# Editing an antibody Fv against a bacterial OB-fold protein

The target was an OB-fold domain-containing protein from a Gammaproteobacteria bacterium.

Target sequence: MNLKPSLITFILAACFSGNVLAQYTGPTTGQMHHLKEILEDSKDEQQVRIKGYLIEKTGDETYLFESDNHVISVEIEQEDFPRQEFNETHLIEITGEVDRDKGEQPEIEVDSITIVK

Starting Fv, with each chain numbered sequentially: VH: EVQLQESGPSLVKPSQTLSLTCSVTGDSINDLSWSWIRKFPGNKLEYMGYIDDLGDTYYHPSLKSRISITRDTSKNQYYLQLNSVTTEDTATYYCARDGLRYWGQGTSVTVSS VL: DIVLTQSPATLSVTPGDSVSLSCRASQSVSYDLHWYQQKSHESPRLLIKYESIRVSGIPSRFSGSGSGTDFTLSINSVETEDFGMYFCQQNYNDVITFGGGTKLEIK

A model of the two together, with the target as the first chain:
């Protein structure tokens, strides 16, 4: 079983974010919300929060995610799925970060899934 | 289940403004993009434009001078206005959600004297 | 604009026949090609997204293939409810266009 780089990164980030030091309640910067812009302009490790649909399982932990007529491959570990069943007709919101390997299409390493409707 | 329903006049005179409403149930129009498409006599489909989750719009270049898409999120409705219509605007008009996965039933509009 | 040319314009078949409907793009649309069915007095119904992904609830007799500029919708063993119009649609560069359609009719 291969441990994915994003999982390791999250564990380290979670240790970092365990503090309740910041009281900023305004907009957060650096998080992208539209897949078209993510495909065109994002950098490796770019944070994302986007709504869309999981339209196909493509591998063991990989899926095709569609938002506003664009698609991207996403990686989702089994334990990150909600208990509530859903399919490609259900709108979901994902958070995660962009993974841009050399010579390959960008992917998203998913941190969370929320079923919107 | 998401449902979309078009409403508006079935007959409009040339040079007038065509105004259509799309009523959405089962989902919020604050999520993703919402489109207008029309089908001409002879089965030609034309994508007209969309309004996104921020209220920003895209319009097909051939319509940009005449088209307006707006929304009222409190009513969960979005709207098409097409100014200065001619008989060439006679078509069935559809509203549709993101990815064109869900379509309304369509409303037939005739532009005629 | 990217022009989608569908052929044949009309395809007459007997139920049980297997058929292929062609869509050719004027330039590459990669895999960003989608198929719709429209029966008389109905709205378009999405069949296939992104060249080959069948939407939930669409019978397995429908399948899509191709890439770049040449795409095919295949219907294995046509059934009576399959007769109607079929359209391809692309969204490769944010200017959505549709093909002119193929009418599938009973022989």
């Amino acid at each position: 079983m291969n441990l994915k780089p994003s999982l390791i990164t999250f564990i380290l980030a979670a240790c970092f974010s365990g503090n309740v030091l910041a009281q900023y309640t305004g907009p957060t910067t650096g998080q992208m919300h539209h897949l078209k812009e993510i495909l065109e302009d994002s950098k490796d490790e770019q944070q994302v929060r986007i709504k869309g649909y999981l339209i196909e399982k493509t591998g063991d932990e990989t899926y095709l995610f569609e938002s506003d007529n664009h698609v991207i491959s996403v990686e989702i570990e089994q334990e990150d799925f909600p208990r509530q069943e859903f399919n490609e007709t259900h709108l979901i919101e994902i958070t995660g970060e962009v993974d841009r390997d050399k010579g390959e299409q960008p992917e998203i390493e998913v941190d969370s899934i929320t079923i919107v409707k | 289940e998401v449902q979309l329903q078009e409403s508006g006049p079935s007959l409009v005179k040339p040079s007038q403004t065509l105004s259509l409403t799309c009523s959405v149930t089962g989902d919020s129009i604050n999520d993703l993009s919402w489109s207008w498409i029309r089908k001409f006599p002879g089965n030609k489909l034309e994508y007209m434009g969309y309004i996104d989750d921020l209220g920003d719009t895209y319009y097909h270049p051939s319509l940009k001078s005449r088209i307006s898409i707006t929304r009222d999120t409190s009513k969960n409705q979005y709207y098409l206005q097409l100014n200065s219509v001619t008989t060439e605007d006679t078509a069935t008009y559809y509203c549709a959600r993101d990815g064109l996965r869900y379509w309304g039933q369509g409303t037939s509009v005739t532009v005629s004297s | 604009d990217i022009v989608l040319t569908q052929s044949p314009a009309t395809l007459s078949v007997t139920p049980g026949d297997s058929v292929s409907l062609s869509c050719r793009a004027s330039q590459s649309v990669s895999y960003d090609l989608h198929w719709y069915q429209q029966k008389s007095h109905e709205s378009p119904r999405l069949l296939i997204k992104y060249e080959s992904i069948r939407v939930s609830g669409i019978p397995s007799r429908f399948s899509g293939s191709g890439s770049g500029t040449d795409f095919t919708l295949s219907i294995n063993s046509v059934e009576t409810e399959d007769f109607g119009m079929y359209f391809c649609q692309q969204n490769y560069n944010d200017v959505i266009t549709f093909g002119g359609g193929t009418k599938l009719e009973i022989k």

All structures and binding outcomes here come from computational prediction, and none was measured.

## VH D98E

VH D98E was predicted to bind far worse than the parent sequence. In CDR-H3, D98 already sat close to another negative charge, the target's D68. The longer glutamate may have aggravated that repulsion, although the variant could not be placed reliably enough to tell. The edit was dropped.

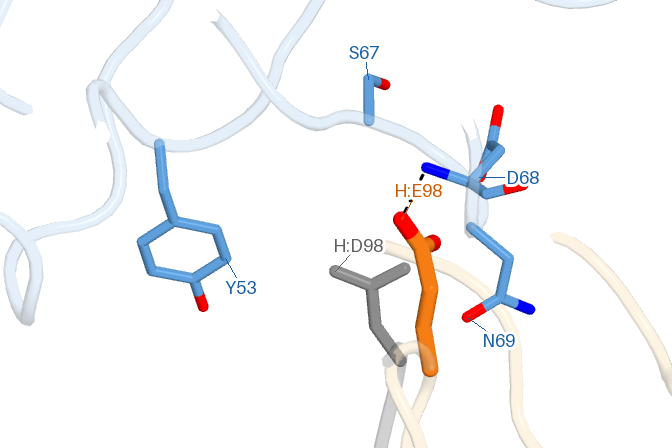
VH D98E near target Y53, S67, D68 and N69, with the old side chain gray, the new one orange and target residues blue. Only one of the repeated predictions is pictured each time, with dashes for its possible hydrogen bonds; only those that persist from model to model count as bonds in the text.

## VH D31S/L32Y/G99A

VH D31S/L32Y/G99A was predicted to destabilize the complex severely and was discarded. In CDR-H1, D31 had formed a salt bridge with target K51, while L32 nestled against target K51, Y53, D68 and L91. In CDR-H3, G99 had hydrogen-bonded through its backbone to target N69. Lost charge or added bulk could have been responsible, but no dependable pose emerged and the edits could not be separated.

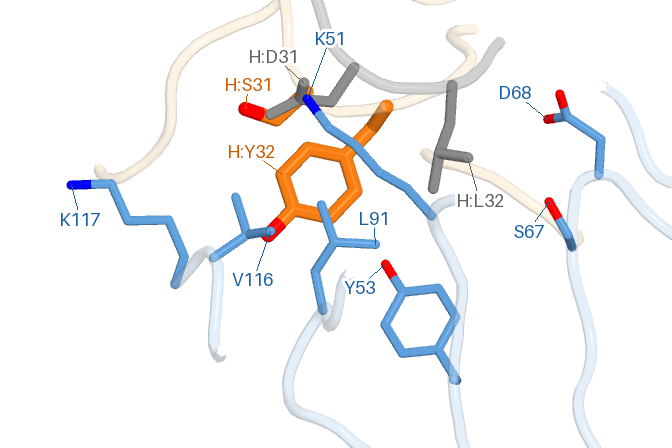
VH D31S and L32Y laid onto the parent's pose, near target K51, Y53, D68 and L91.

## VH L32R/S33D/Y102I

Predicted binding was also much worse for VH L32R/S33D/Y102I, which was set aside. Arginine brought a positive charge toward target K51, and aspartate put a negative one where S33 had hydrogen-bonded to target D68. VH Y102 had only grazed target T89. Either repulsion was plausible, but the variant's placement was too uncertain to support one explanation.

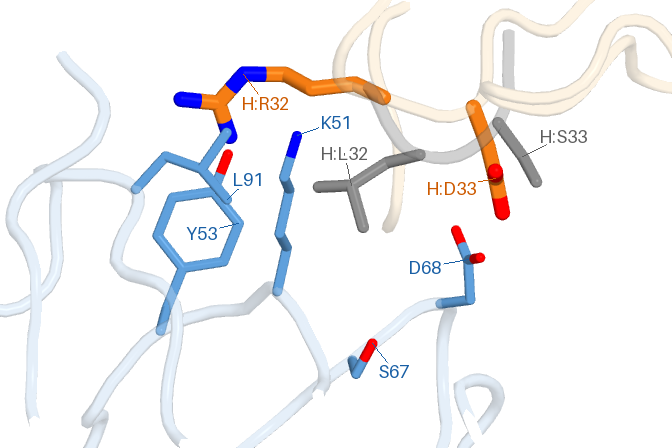
VH L32R and S33D laid onto the parent's pose, near target K51, Y53, D68 and L91.

## VH L54D

VH L54D left predicted binding about the same. This CDR-H2 leucine had just brushed target H34, whereas aspartate formed a hydrogen bond with target H33. The new bond brought no clear benefit, and the parent sequence stayed unchanged.

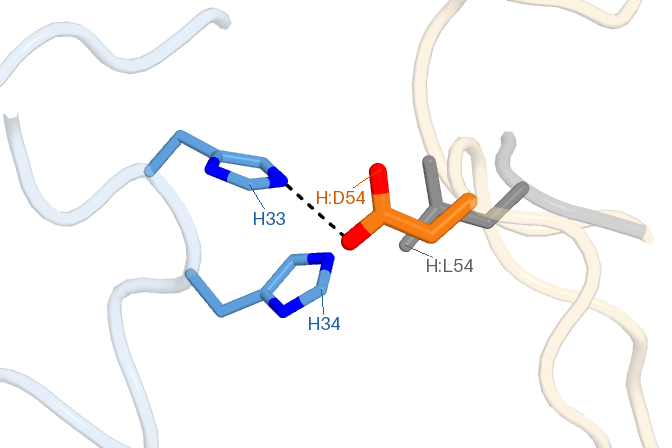
VH L54D beside target H33 and H34.

## VH L32D

VH L32D was predicted to bind far worse and was rejected. Leucine had rested among target K51, Y53, D68 and L91, and with aspartate the model found no convincing arrangement. A short, charged side chain probably could not replace that nonpolar contact, especially beside the acidic D68.

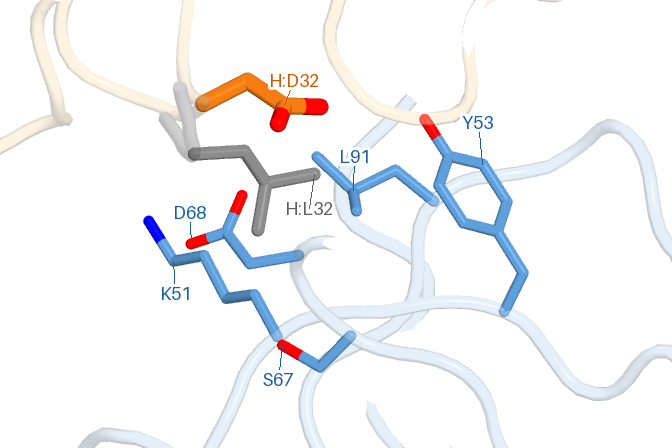
VH L32D laid onto the parent's pose, near target K51, Y53, D68 and L91.

## VH G99Y

VH G99Y made little difference to predicted stability and was not kept. Tyrosine lay against target D68 and N69, replacing glycine's backbone hydrogen bond to N69. Elsewhere, VH D53 gained a salt bridge to target K51, and VH D31 traded target L91 for V116 and K117. VH L32 lost contact with target K51 and Y53, so gains and losses may have canceled.

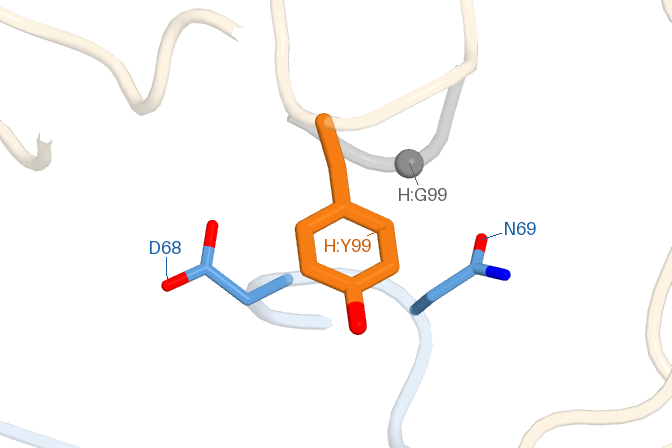
VH G99Y near target D68 and N69, with the old binder laid onto the new pose.

## VL I53R

VL I53R was predicted to destabilize the complex greatly. In CDR-L2, isoleucine had leaned on target I55 and E56. Arginine might seem a good partner for that glutamate, but the variant had no trustworthy pose, suggesting that a compact, nonpolar side chain suited the site better. Isoleucine stayed.

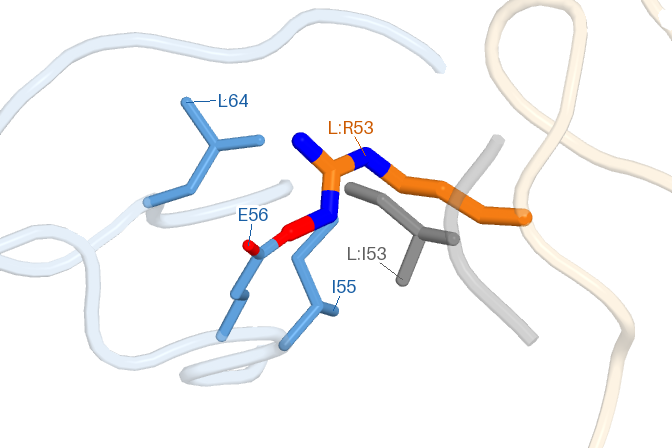
VL I53R near target I55, E56 and L64.

## VH D98M

VH D98M was predicted to bind better and became the parent sequence. Methionine removed the negative charge beside target D68 and settled against D68 and N69. The gain came even though VH R101 lost its salt bridge to target E66 and VL I53 lost contact with target I55. Together with the glutamate result, this suggested that the site preferred an uncharged side chain to an acid.

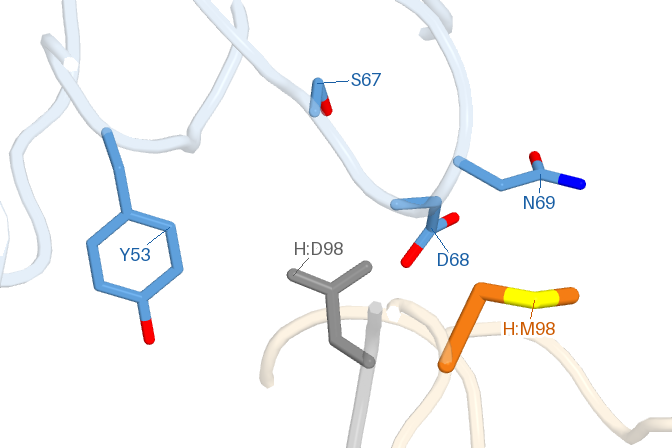
VH D98M near target Y53, S67, D68 and N69.

## VH L54D with M98 present

On the new parent sequence, VH L54D was predicted to stabilize the complex and was carried forward. Leucine now rested against target H34, and aspartate replaced that contact with hydrogen bonds to both H33 and H34. A polar partner may have suited these histidines, or losing leucine's bulk may have helped. The same edit had been neutral earlier, so its value appeared to depend on the surrounding sequence.

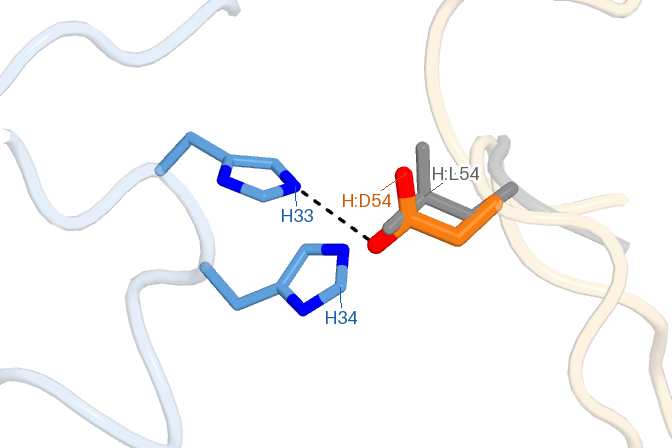
VH L54D in the M98 background, beside target H33 and H34.

## VL R54L

Predicted binding was essentially unchanged by VL R54L. Although this position lay in CDR-L2, neither arginine nor leucine made a persistent contact with the target. The parent sequence was retained.

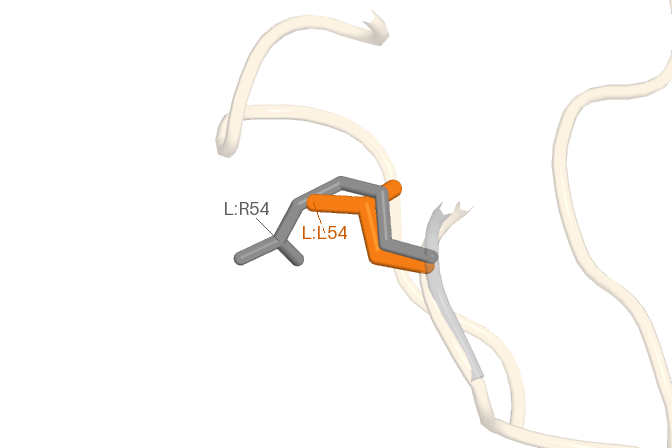
VL R54L, with no target residue close enough to draw.

## VH Y102V

VH Y102V was predicted to bind worse and was dropped. Neither side chain consistently reached the target from this CDR-H3 position. Elsewhere, VH R97 lost packing against target Y53, and VL Y50 lost its hydrogen bond to the target N69 backbone. However, VH G99 regained its bond to N69 and VH R101 its salt bridge to target E66. These mixed changes did not clearly explain the result, though tyrosine may have supported the loop's shape.

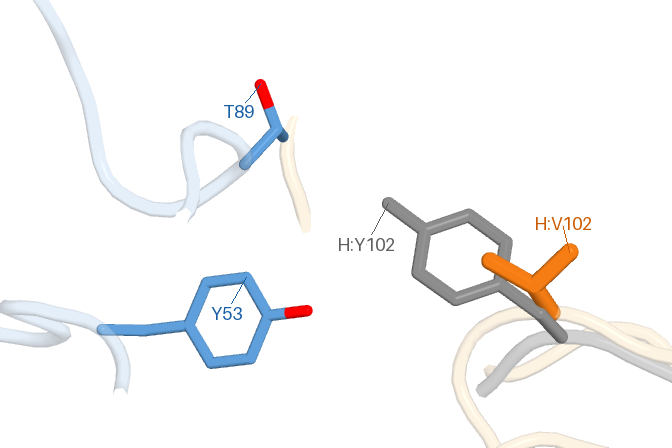
VH Y102V near target Y53 and T89.

## VH N30S

VH N30S had no appreciable effect on predicted stability. Both small polar residues lacked a lasting target contact, despite sitting next to VH D31. The edit was not adopted.

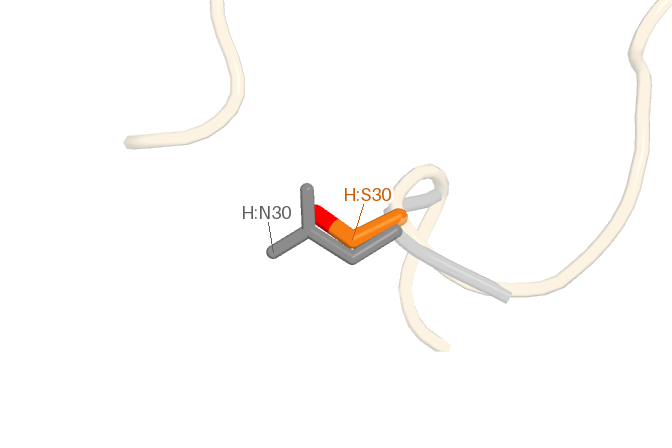
VH N30S, with no target residue near enough to show.

## VL D32Y/R54L/Y92Q

VL D32Y/R54L/Y92Q was predicted to bind better, and all three edits entered the parent sequence. In CDR-L1, D32 had made no regular target contact, but tyrosine reached target H70, offering a broad aromatic surface to the histidine. VL positions 54 and 92 stayed unengaged before and after. The new contact was a plausible source of the gain, and R54L had been neutral alone, but D32Y and Y92Q were never tested separately.

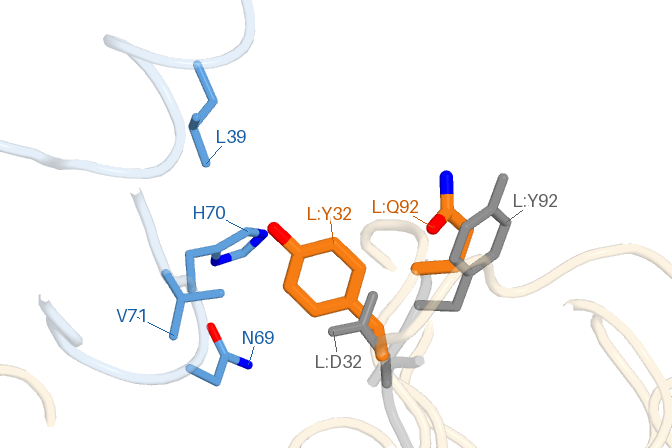
VL D32Y and Y92Q near target L39, N69, H70 and V71.

## VH D31N

VH D31N was predicted to bind about as well as the parent sequence, which was kept. Asparagine exchanged the salt bridge to target K51 for a hydrogen bond and maintained contact with target L91. A neutral polar group of similar shape was apparently enough here.

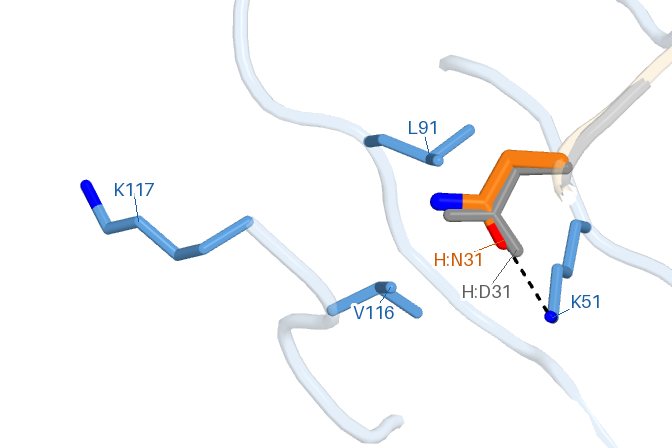
VH D31N near target K51, L91, V116 and K117.

## VL Y50L

VL Y50L was predicted to destabilize the complex and was discarded. This CDR-L2 tyrosine had lain against target I55, E66, N69 and V71, hydrogen-bonding to E66 and the backbones of N69 and H70. Leucine kept only the V71 contact, and VL K49 also lost touch with target I55. The site seemed to need tyrosine's combination of a broad ring and hydrogen bonding.

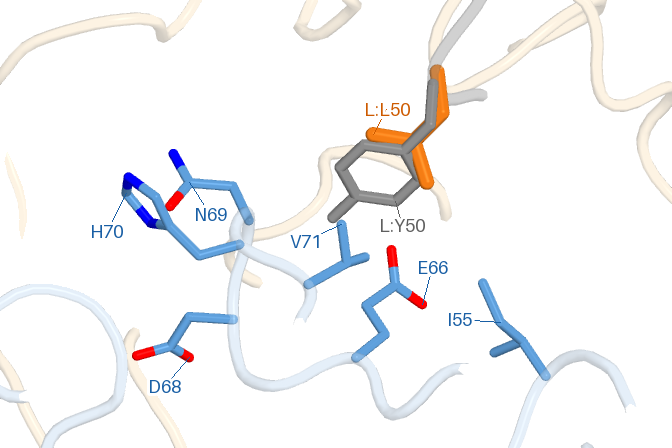
VL Y50L near target I55, E66, N69, H70 and V71.

## VH L32A

VH L32A was predicted to bind far worse and was rejected. Where leucine had spanned target K51, Y53, D68 and L91, alanine only skimmed D68. VH D31 also lost packing against target K51, and VL S56 lost its hydrogen bond to target E88. New contacts from VH D54 to target H34 and from VL Y32 to target V71 did not compensate. Since alanine added no charge, the result suggested that leucine's nonpolar bulk itself mattered.

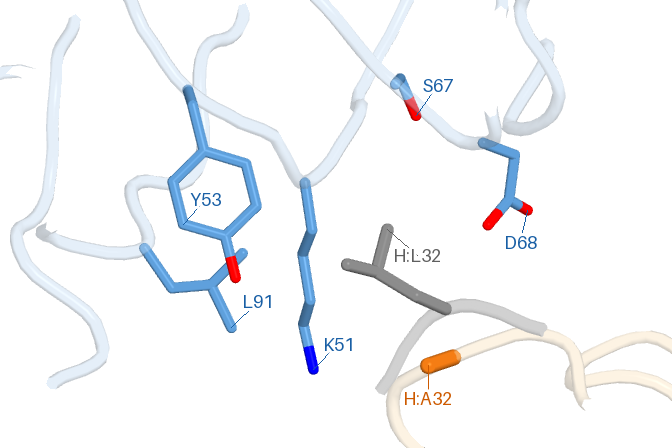
VH L32A near target K51, Y53, D68 and L91.

## VH D54G

VH D54G left predicted binding roughly level, and aspartate was retained. Glycine gave up the hydrogen bond and packing with target H33 without an evident cost. The earlier gain from L54D may therefore have owed more to removing leucine than to adding hydrogen bonds.

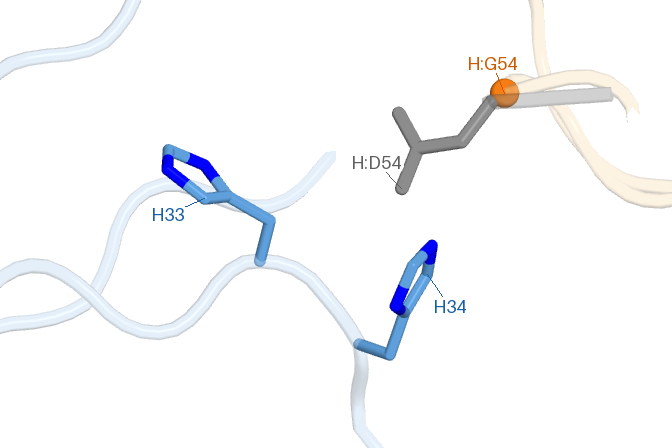
VH D54G beside target H33 and H34.

## The final design

The best design carried VH L54D/D98M and VL D32Y/R54L/Y92Q. It was predicted to bind far better than the starting Fv, with a confidently modelled interface.

Final sequence: VH: EVQLQESGPSLVKPSQTLSLTCSVTGDSINDLSWSWIRKFPGNKLEYMGYIDDDGDTYYHPSLKSRISITRDTSKNQYYLQLNSVTTEDTATYYCARMGLRYWGQGTSVTVSS VL: DIVLTQSPATLSVTPGDSVSLSCRASQSVSYYLHWYQQKSHESPRLLIKYESILVSGIPSRFSGSGSGTDFTLSINSVETEDFGMYFCQQNQNDVITFGGGTKLEIK

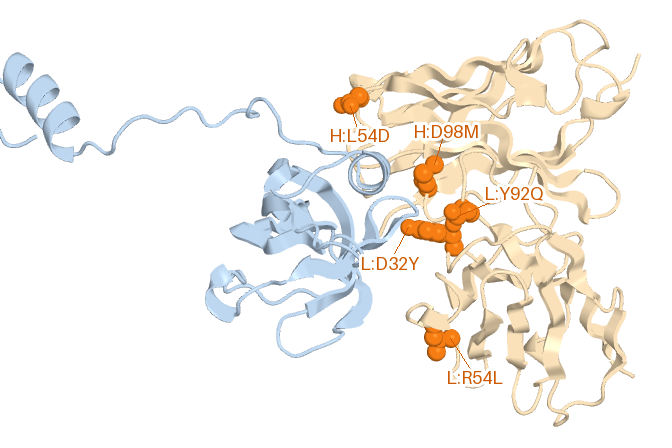
The final complex, with the target pale blue, the binder pale orange and side chains that differ from the start shown as orange spheres.

## What this target wants from a binder

The predictions favored leucine at VH 32, against target K51, Y53, D68 and L91, and every variant that replaced it fared far worse. They also favored tyrosine at VL 50, combining packing and hydrogen bonds around target I55, E66 and N69 to V71. Nearby, VL 53 preferred isoleucine to arginine.

Around target D68 and N69, the favored residues were uncharged: methionine at VH 98, with the original VH S33 and VL N91 supplying hydrogen bonds. Tyrosine at VL 32 added contact with target H70, although its benefit was seen only alongside other edits.

Other positions were more forgiving. VH 31 accepted aspartate or asparagine beside target K51, and VH 54 accepted aspartate or glycine near target H33 and H34. The salt bridges from VL K49 to target E66 and VL D94 to target K36 were present in the final model, but neither binder residue was varied.

The predictions argued against acidic side chains near target D68, shrinking or charging VH L32, and replacing VL Y50 with leucine. They also favored keeping tyrosine over valine at VH 102, even without a stable target contact there.